# Editing a nanobody against HypA

The target is the hydrogenase maturation factor HypA from Chrysiogenaceae.

Target sequence: MHEFSLIQNLLQQCEYHAEQAGSHKVLAIHVSIGMMAGVEPELFKRAYDTFRQQTVCSDAELEIHWQPLELFCLQCASLTSLHEPRYSCQQCGSTSVRVEKGEDILLMRLEME

Starting nanobody, numbered sequentially along the chain: EVQLAESGGGLVEPGGSLRLSCAASGRTSGLFLMGWGRQAPGKQRELVATIFPNGVPFYVDSVKGRFTISRDNAKNTVYLQMNSLKPEDTAVYYCNAQPPFRLSLSGFSWGQGTQVTVSS

In silico complex, binder last:
Amino acid sequence: MHEFSLIQNLLQQCEYHAEQAGSHKVLAIHVSIGMMAGVEPELFKRAYDTFRQQTVCSDAELEIHWQPLELFCLQCASLTSLHEPRYSCQQCGSTSVRVEKGEDILLMRLEME
Amino acid sequence: EVQLAESGGGLVEPGGSLRLSCAASGRTSGLFLMGWGRQAPGKQRELVATIFPNGVPFYVDSVKGRFTISRDNAKNTVYLQMNSLKPEDTAVYYCNAQPPFRLSLSGFSWGQGTQVTVSS
């Protein structure tokens, strides 16, 4: 996905939530970027800085939270955190795993006036 | 889970119009953003238009002024009116539902798609 499209989606959701809350100003935005989401945090931030002008987010601080891959093992119930794309349990070696985190880009929290 | 069913695609001449429909069924009580994406052969899927529950729309620049998105919340249905169609609009068009707080396409629900072909 193109970073500009992600930022447009983010800003639209910010405007929607601000309107629902009766606010005209967002103070801070917390975004989680999964390591497997295919988005570079620095490029995401530069795109945000470019498009935030003249929106409810024009003065909003963007905080990016990098999210490593987290796997739950269905064989041994271990929770494994990884910084590489290895879809196997580090405790028992099983590939029967469920991905808990690391594949999405999430709007975690908005702070508004 | 929500199921999305698209209809209304087809073959049309350049400058023509089509109206796409997408009905949501299943777990519809948590619907938030609905919209349309498209995928041309050999390209990645891209978002085209989205619409909030309150009716506020958003469009990518390439379709602004030509496409109009709307929704009927009572029917859990979203529509895309496509006017002034160009050959470059040729693609499979997919309906989507985006849960709140998700930004990446991998977290969206998608329909099976409907083919739109703009050709003389």

Every structure and every effect on binding described here is a computational prediction, and none has been measured.

Design 1. The edit is Phe58Tyr, in the binder's CDR2 loop, where phenylalanine rests against target Gln12. Relative to the starting design, Phe58Tyr is predicted to strengthen the association, and this variant becomes the current lead. Tyrosine keeps the Gln12 contact, while binder Ser104 and Ser106 lose their hydrogen bonds to target Asp104. The added hydroxyl may suit this polar stretch of the target's helix, but the contacts do not explain the gain.

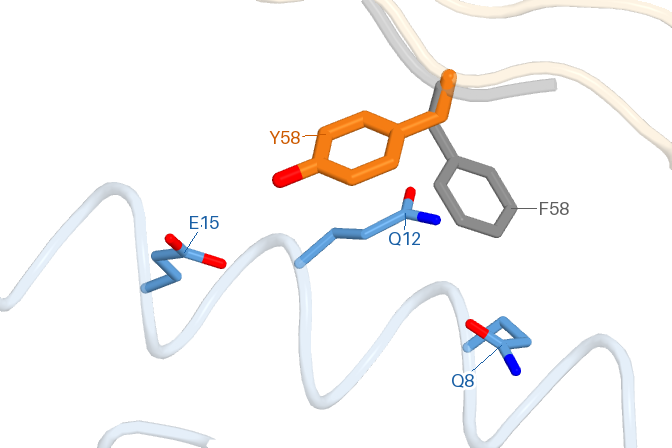
Phe58Tyr is shown with the old side chain in gray, the new one in orange, and target Gln8, Gln12 and Glu15 in blue. Dashes in these pictures mark polar contacts in a single prediction; some don't hold up in repeat predictions, and the text doesn't count them.

Design 2. Leu103Phe changes a CDR3 leucine that nestles against target Asn9, Leu10 and Ile105 and shares a backbone hydrogen bond with Ile105. With Leu103Phe in place, the binder is expected to underperform the current lead. No reliable bound arrangement emerges, so there are no new contacts to read. A rigid aromatic ring may fit poorly into the space between the target's helix and strand.

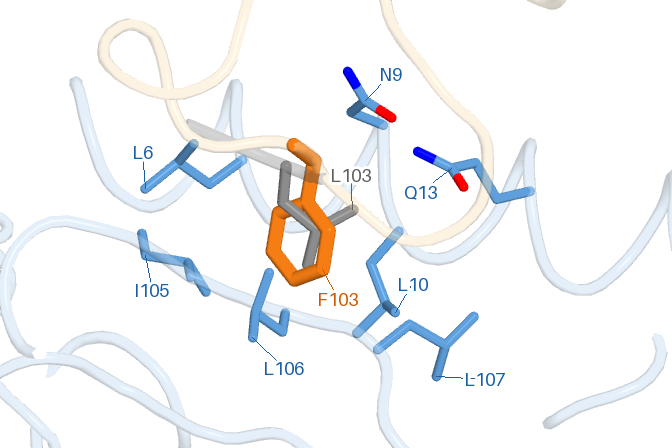
Leu103Phe is shown among target residues including Asn9, Leu10 and Ile105.

Design 3. Phe32Ile replaces a CDR1 ring that lies across Gln13, Tyr16 and His17 on the target's helix. Under Phe32Ile, the modelled interface becomes far weaker than that of the current lead. The binder cannot be placed with confidence. Isoleucine is still hydrophobic, which suggests that this patch needs something more specific, perhaps the flat face of the ring.

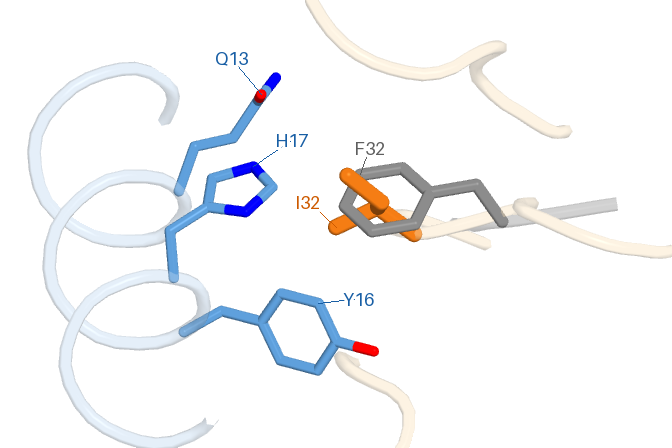
Phe32Ile is shown beside target Gln13, Tyr16 and His17.

Design 4. Phe32Gly removes the same side chain from its place against target Gln13, Tyr16 and His17. The Phe32Gly variant is predicted to bind far less strongly than the current lead. Its position on the target is again uncertain. Glycine offers nothing in place of the ring and may also loosen CDR1, though lost aromatic packing is the simplest explanation for both substitutions.

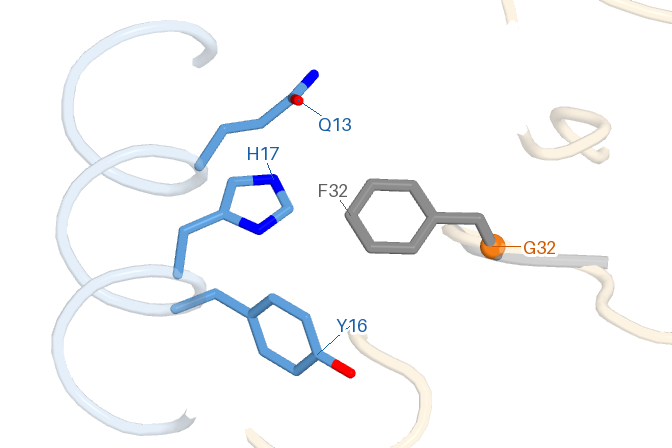
Phe32Gly is overlaid on the earlier design's pose, with target Gln13, Tyr16 and His17.

Design 5. The binder is changed by Phe101Gly, at a CDR3 position whose ring touches target His17 and whose backbone hydrogen-bonds to that of target Leu107. What follows is a predicted enhancement of binding, making this the current lead. Glycine keeps the Leu107 bond and adds a backbone hydrogen bond to target Gln13, against which binder Leu33 now also settles. The useful part of position 101 seems to be its main chain, which may seat more easily with glycine's small size and conformational freedom.

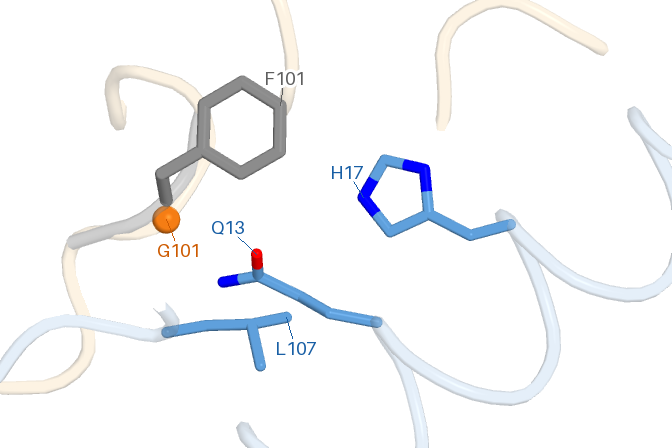
Phe101Gly is shown with target Gln13, His17 and Leu107.

Design 6. Leu103Val shortens the binder residue that touches target Asn9, Leu10 and Ile105 and bonds through its backbone to Asn9 and Ile105. The computed effect on binding is detrimental, so the current lead stands. Valine preserves those hydrogen bonds and touches target Leu6, Asn9 and Ile105, but no longer Leu10. Binder Ser104 gains a hydrogen bond to the target's Ile105 backbone. Since both a larger and a smaller hydrophobic residue fall short, leucine's particular reach and shape probably matter.

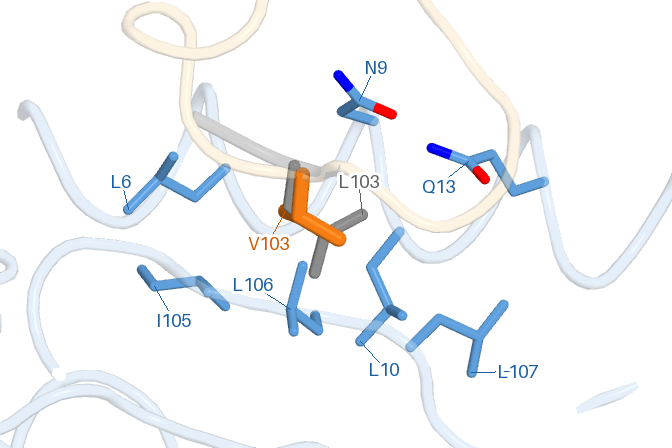
Leu103Val is shown among target residues including Leu6, Asn9, Leu10 and Ile105.

Design 7. Gly101Arg puts a long, positively charged side chain where the binder meets target Gln13 and Leu107 through its backbone alone. Relative to the current lead, Gly101Arg greatly weakens the predicted association. Arginine retains the backbone bonds, leans on Leu107 and adds a hydrogen bond to the backbone of target Met108. These extra contacts do not account for the loss, which may instead reflect strain in a loop better served by glycine.

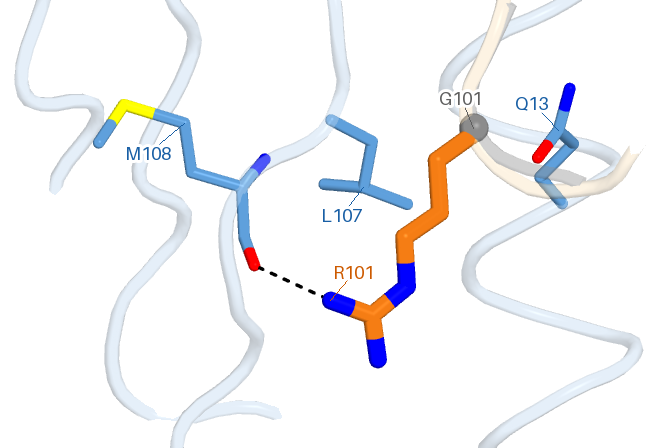
Gly101Arg is shown with target Gln13, Leu107 and Met108.

Design 8. Arg102Ile and Phe108Ala come together in CDR3. Binder Arg102 forms a salt bridge with target Asp104, lies against Leu106 and bonds through its backbone to Gln13, while binder Phe108 only grazes target Asn9. With both edits in place, the binder is predicted to underperform the current lead. Ile102 keeps the Gln13 and Leu106 contacts without the salt bridge, and Ala108 makes no lasting contact. Binder Leu103 gains contact with target Leu106, but binder Gln98 loses its hydrogen bond to target Asn9. Either edit could be responsible for the decline.

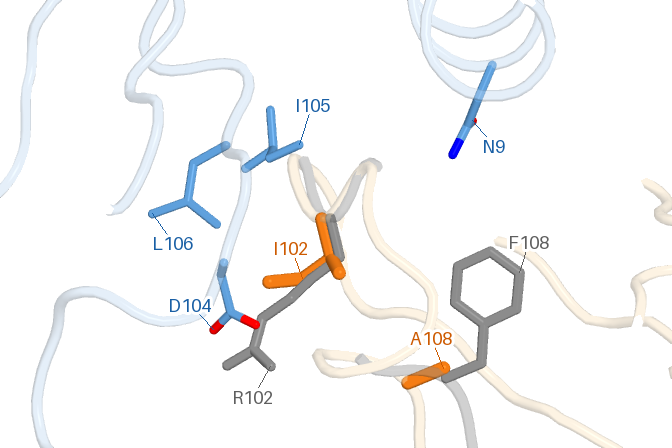
Arg102Ile and Phe108Ala are shown with target Asn9, Asp104, Ile105 and Leu106.

Design 9. Phe108Leu alters only the binder ring that brushes target Asn9. Under this edit, the interface is expected to become much weaker than in the current lead. No dependable model of the complex results, and so light a contact cannot explain so large a change. Phe108 may support the shape of CDR3 from within the nanobody, an idea also compatible with the setback in the design containing Phe108Ala.

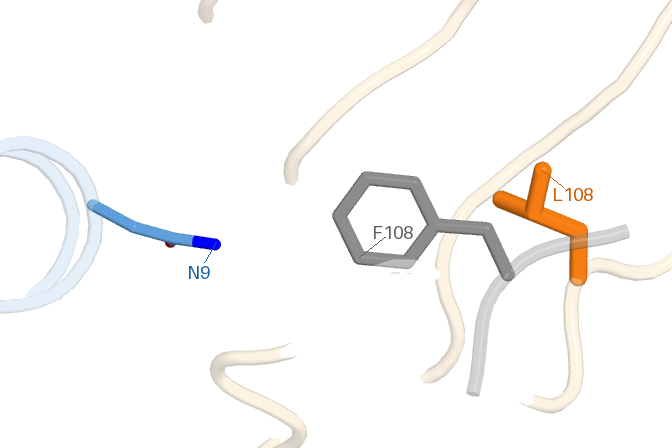
Phe108Leu is shown beside target Asn9.

Design 10. Val56Lys is paired with Arg102Val. Binder Val56, in CDR2, has no consistent partner on the target, whereas Arg102 engages target Gln13, Asp104 and Leu106. This variant is predicted to bind more strongly than the current lead, and both edits carry forward. Lys56 forms a salt bridge with target Glu15. Val102 gives up the Asp104 salt bridge but keeps the Gln13 and Leu106 contacts. Nearby, binder Leu103 reaches target Leu106, and binder Ser104 bonds to the backbone of target Ile105. The new charge pair may help, as may valine's preference for an extended backbone, but neither edit is tested alone.

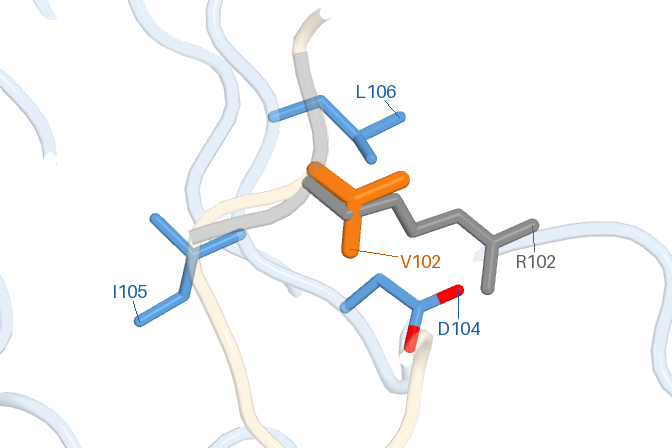
Arg102Val is shown with target Asp104, Ile105 and Leu106.

Design 11. Asn54Trp exchanges a small polar CDR2 residue, which sits against target Tyr16, for the largest aromatic one. What follows in the prediction is a severe impairment of binding compared with the current lead. The nanobody has no trustworthy placement on the target. Although tryptophan can stack with tyrosine, there may be too little room here, since binder Phe32, Phe52 and Pro53 already surround Tyr16.

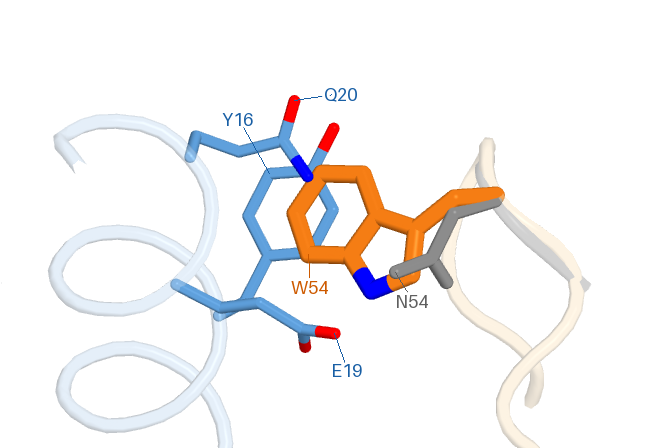
Asn54Trp is overlaid on the earlier design's pose, with target Tyr16, Glu19 and Gln20.

Design 12. Leu103Gln introduces a polar amide where the binder's leucine touches target Asn9, Leu10, Ile105 and Leu106. The modelled effect on binding is strongly detrimental relative to the current lead. The binder shifts, and Gln103 now contacts target Leu107 and pairs with its backbone. Binder Gly101 and Val102 lose their backbone bonds to the target. New contacts, from binder Lys56 to target Glu19 and from binder Leu105 to target Asn9 and Leu10, do not compensate. Taken with the phenylalanine and valine results, this suggests that a well-fitted hydrophobic side chain holds CDR3 in register along the target's strand.

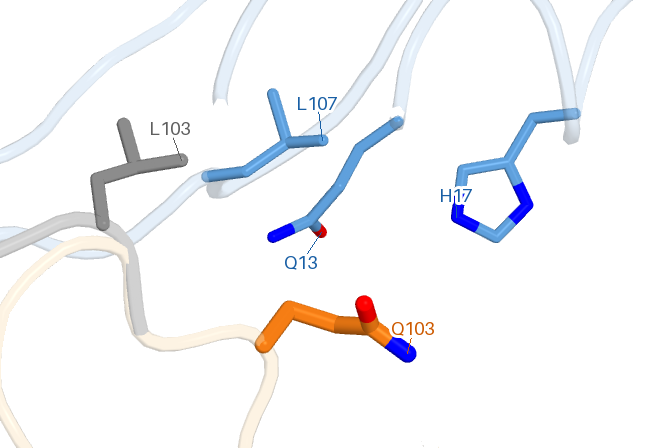
Leu103Gln is shown with target Gln13, His17 and Leu107, with the old binder overlaid on the new pose.

Design 13. Phe32Trp and Phe52Met alter two binder rings facing the helix. Phe32 covers target Gln13, Tyr16 and His17, and Phe52, in CDR2, covers target Gln12, Gln13 and Tyr16. Relative to the current lead, the pair is predicted to weaken the association greatly. Trp32 no longer touches His17, and Met52 trades Gln13 for target Glu15. Binder Asn54 leaves Tyr16 for a hydrogen bond to target Glu19, and binder Ser106 loses its bond to the backbone of target Glu103. The phenylalanines probably match the helix surface better, although the cost cannot be divided between the edits.

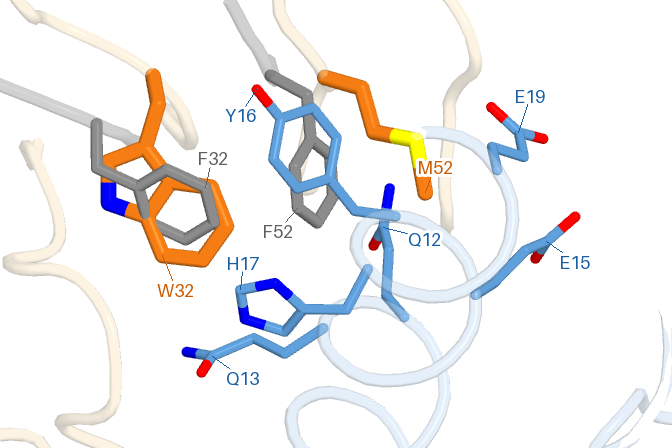
Phe32Trp and Phe52Met are shown with target residues including Gln12, Gln13, Glu15, Tyr16 and His17.

Design 14. Gly101Leu adds a hydrophobic side chain at the binder position whose backbone bonds to target Gln13 and Leu107. With Gly101Leu in place, the binder is expected to fall far short of the current lead. Leucine lies against Leu107 and keeps that backbone bond, but the Gln13 bond disappears. Binder Lys56 gains a salt bridge to target Glu19, and binder Leu103 also reaches Leu107. Because leucine and arginine both fare poorly, the likely problem is having a side chain here at all.

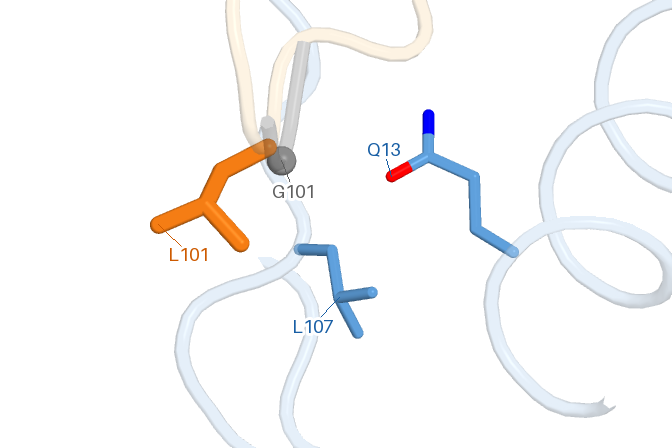
Gly101Leu is shown beside target Gln13 and Leu107.

Design 15. Phe32Gln and Asn54Asp are made together. Binder Phe32 spans target Gln13, Tyr16 and His17, and Asn54 also touches Tyr16. Under these edits, the computed interface becomes far weaker than that of the current lead. Gln32 finds no stable partner, while Asp54 stays on Tyr16 and hydrogen-bonds to target Gln20. Binder Lys56 gains a salt bridge to target Glu19, but binder Pro53, Tyr58 and Gly101 lose their respective contacts with target Tyr16, Glu15 and Gln13. Removal of the ring is a plausible cause, given the single edits at position 32, though the new negative charge may contribute.

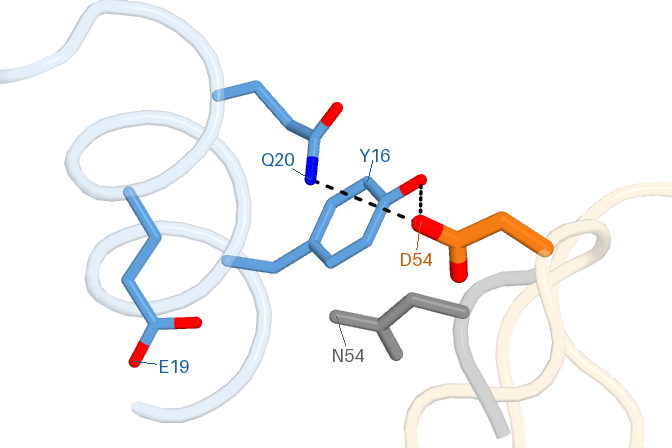
Asn54Asp is shown with target Tyr16, Glu19 and Gln20.

Design 16. Gly101Phe restores the binder's starting residue in place of the glycine bonded to target Gln13 and Leu107. The Gly101Phe variant is predicted to bind much less strongly than the current lead. The backbone bonds survive, and the ring contacts target His17 and Leu107. Binder Lys56 adds a salt bridge to target Glu19, and binder Ser104 adds hydrogen bonds to target Asp104 and Ile105. The contacts alone would mislead here, but the outcome agrees with every other comparison at position 101, suggesting that the loop benefits from glycine's freedom.

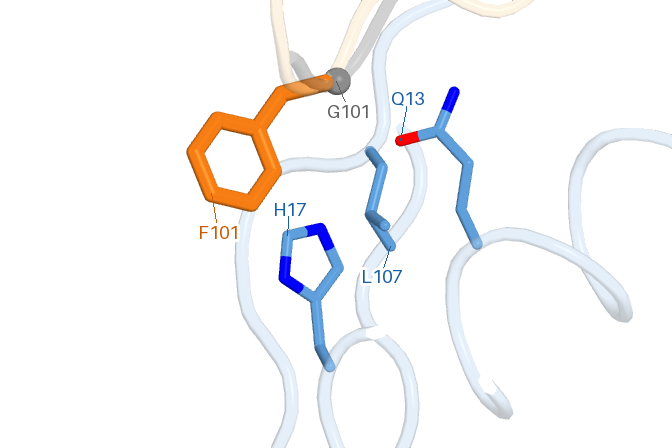
Gly101Phe is shown with target Gln13, His17 and Leu107.

Design 17. The binder is changed by Pro53Gly and Lys56Pro in CDR2, where Pro53 rests on target Tyr16 and Lys56 pairs with target Glu15. The predicted consequence is a large impairment of binding against the current lead. The bound arrangement is too uncertain to interpret. Together the edits remove a positive charge, free the backbone at one point and constrain it at another, and any of these changes could disturb the loop's fit to the helix.

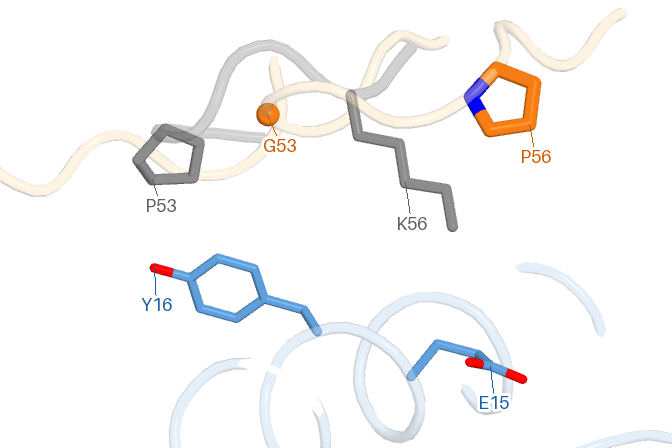
Pro53Gly and Lys56Pro are shown with target Glu15 and Tyr16.

Design 18. Ser104Leu replaces a CDR3 serine that touches target Ile105 and hydrogen-bonds to its backbone. The expected effect on binding is strongly detrimental, and the current lead is retained. Leucine lies against target Asp104 instead. Binder Leu103 loses contact with target Leu106 and binder Ser106 loses its bond to target Glu103, although binder Lys56 gains a salt bridge to target Glu19. Serine's small size and hydroxyl probably let the loop run close to the strand in a way that leucine cannot.

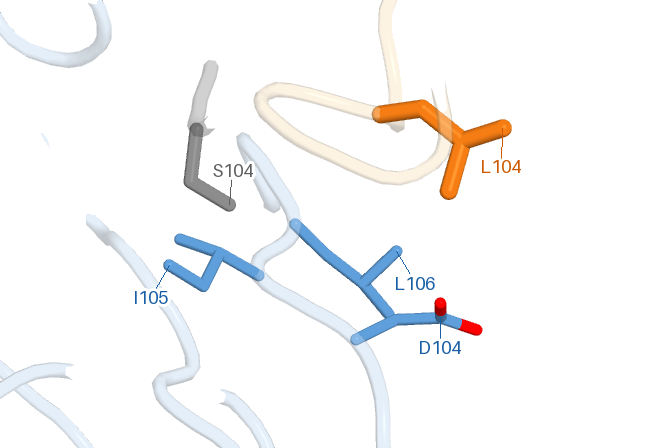
Ser104Leu is shown with target Asp104, Ile105 and Leu106, with the old binder overlaid on the new pose.

The best design overall is design 10, which carries Val56Lys, Phe58Tyr, Phe101Gly and Arg102Val. Its predicted binding is far better than that of the starting nanobody, and its interface is modelled with confidence.

Final sequence: EVQLAESGGGLVEPGGSLRLSCAASGRTSGLFLMGWGRQAPGKQRELVATIFPNGKPYYVDSVKGRFTISRDNAKNTVYLQMNSLKPEDTAVYYCNAQPPGVLSLSGFSWGQGTQVTVSS

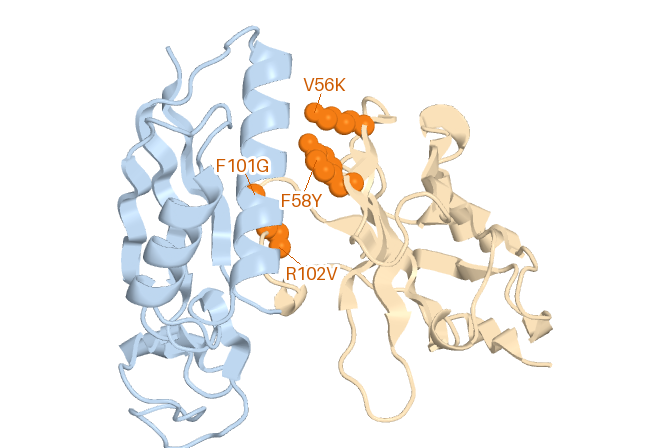
The whole final complex is shown with the target in pale blue, the binder in pale orange and the side chains that differ from the start as orange spheres.

The predictions favor a binder that grips both the target's helix and the neighboring strand. On the helix, they favor phenylalanine at binder position 32, lying across target Gln13, Tyr16 and His17, with Phe52, Pro53 and a compact Asn54 completing the cluster around Tyr16. The evidence is most direct for Phe32, since positions 52 and 53 change only alongside other edits. Polar contacts flank this cluster in the final model: binder Lys56 and Tyr58 offer a positive charge and a hydroxyl to target Glu15, and binder Gln98 hydrogen-bonds to target Asn9.

Along target Ile105 to Leu107, the predictions favor a CDR3 that can pair backbone to backbone. That means glycine at binder position 101, leucine at 103 to fit between helix and strand, and a small hydrogen-bonding serine at 104, with Ser106 reaching target Glu103 and Asp104. Valine serves at 102, at least in company with Lys56, and Phe108 is worth keeping despite its minimal contact. The changes to avoid are bulk at 54, 101 or 104, a different size or polarity at 103, and loss of the rings at 32 or 108. Added contacts alone are a poor guide, since several designs gain them while their predicted binding falls.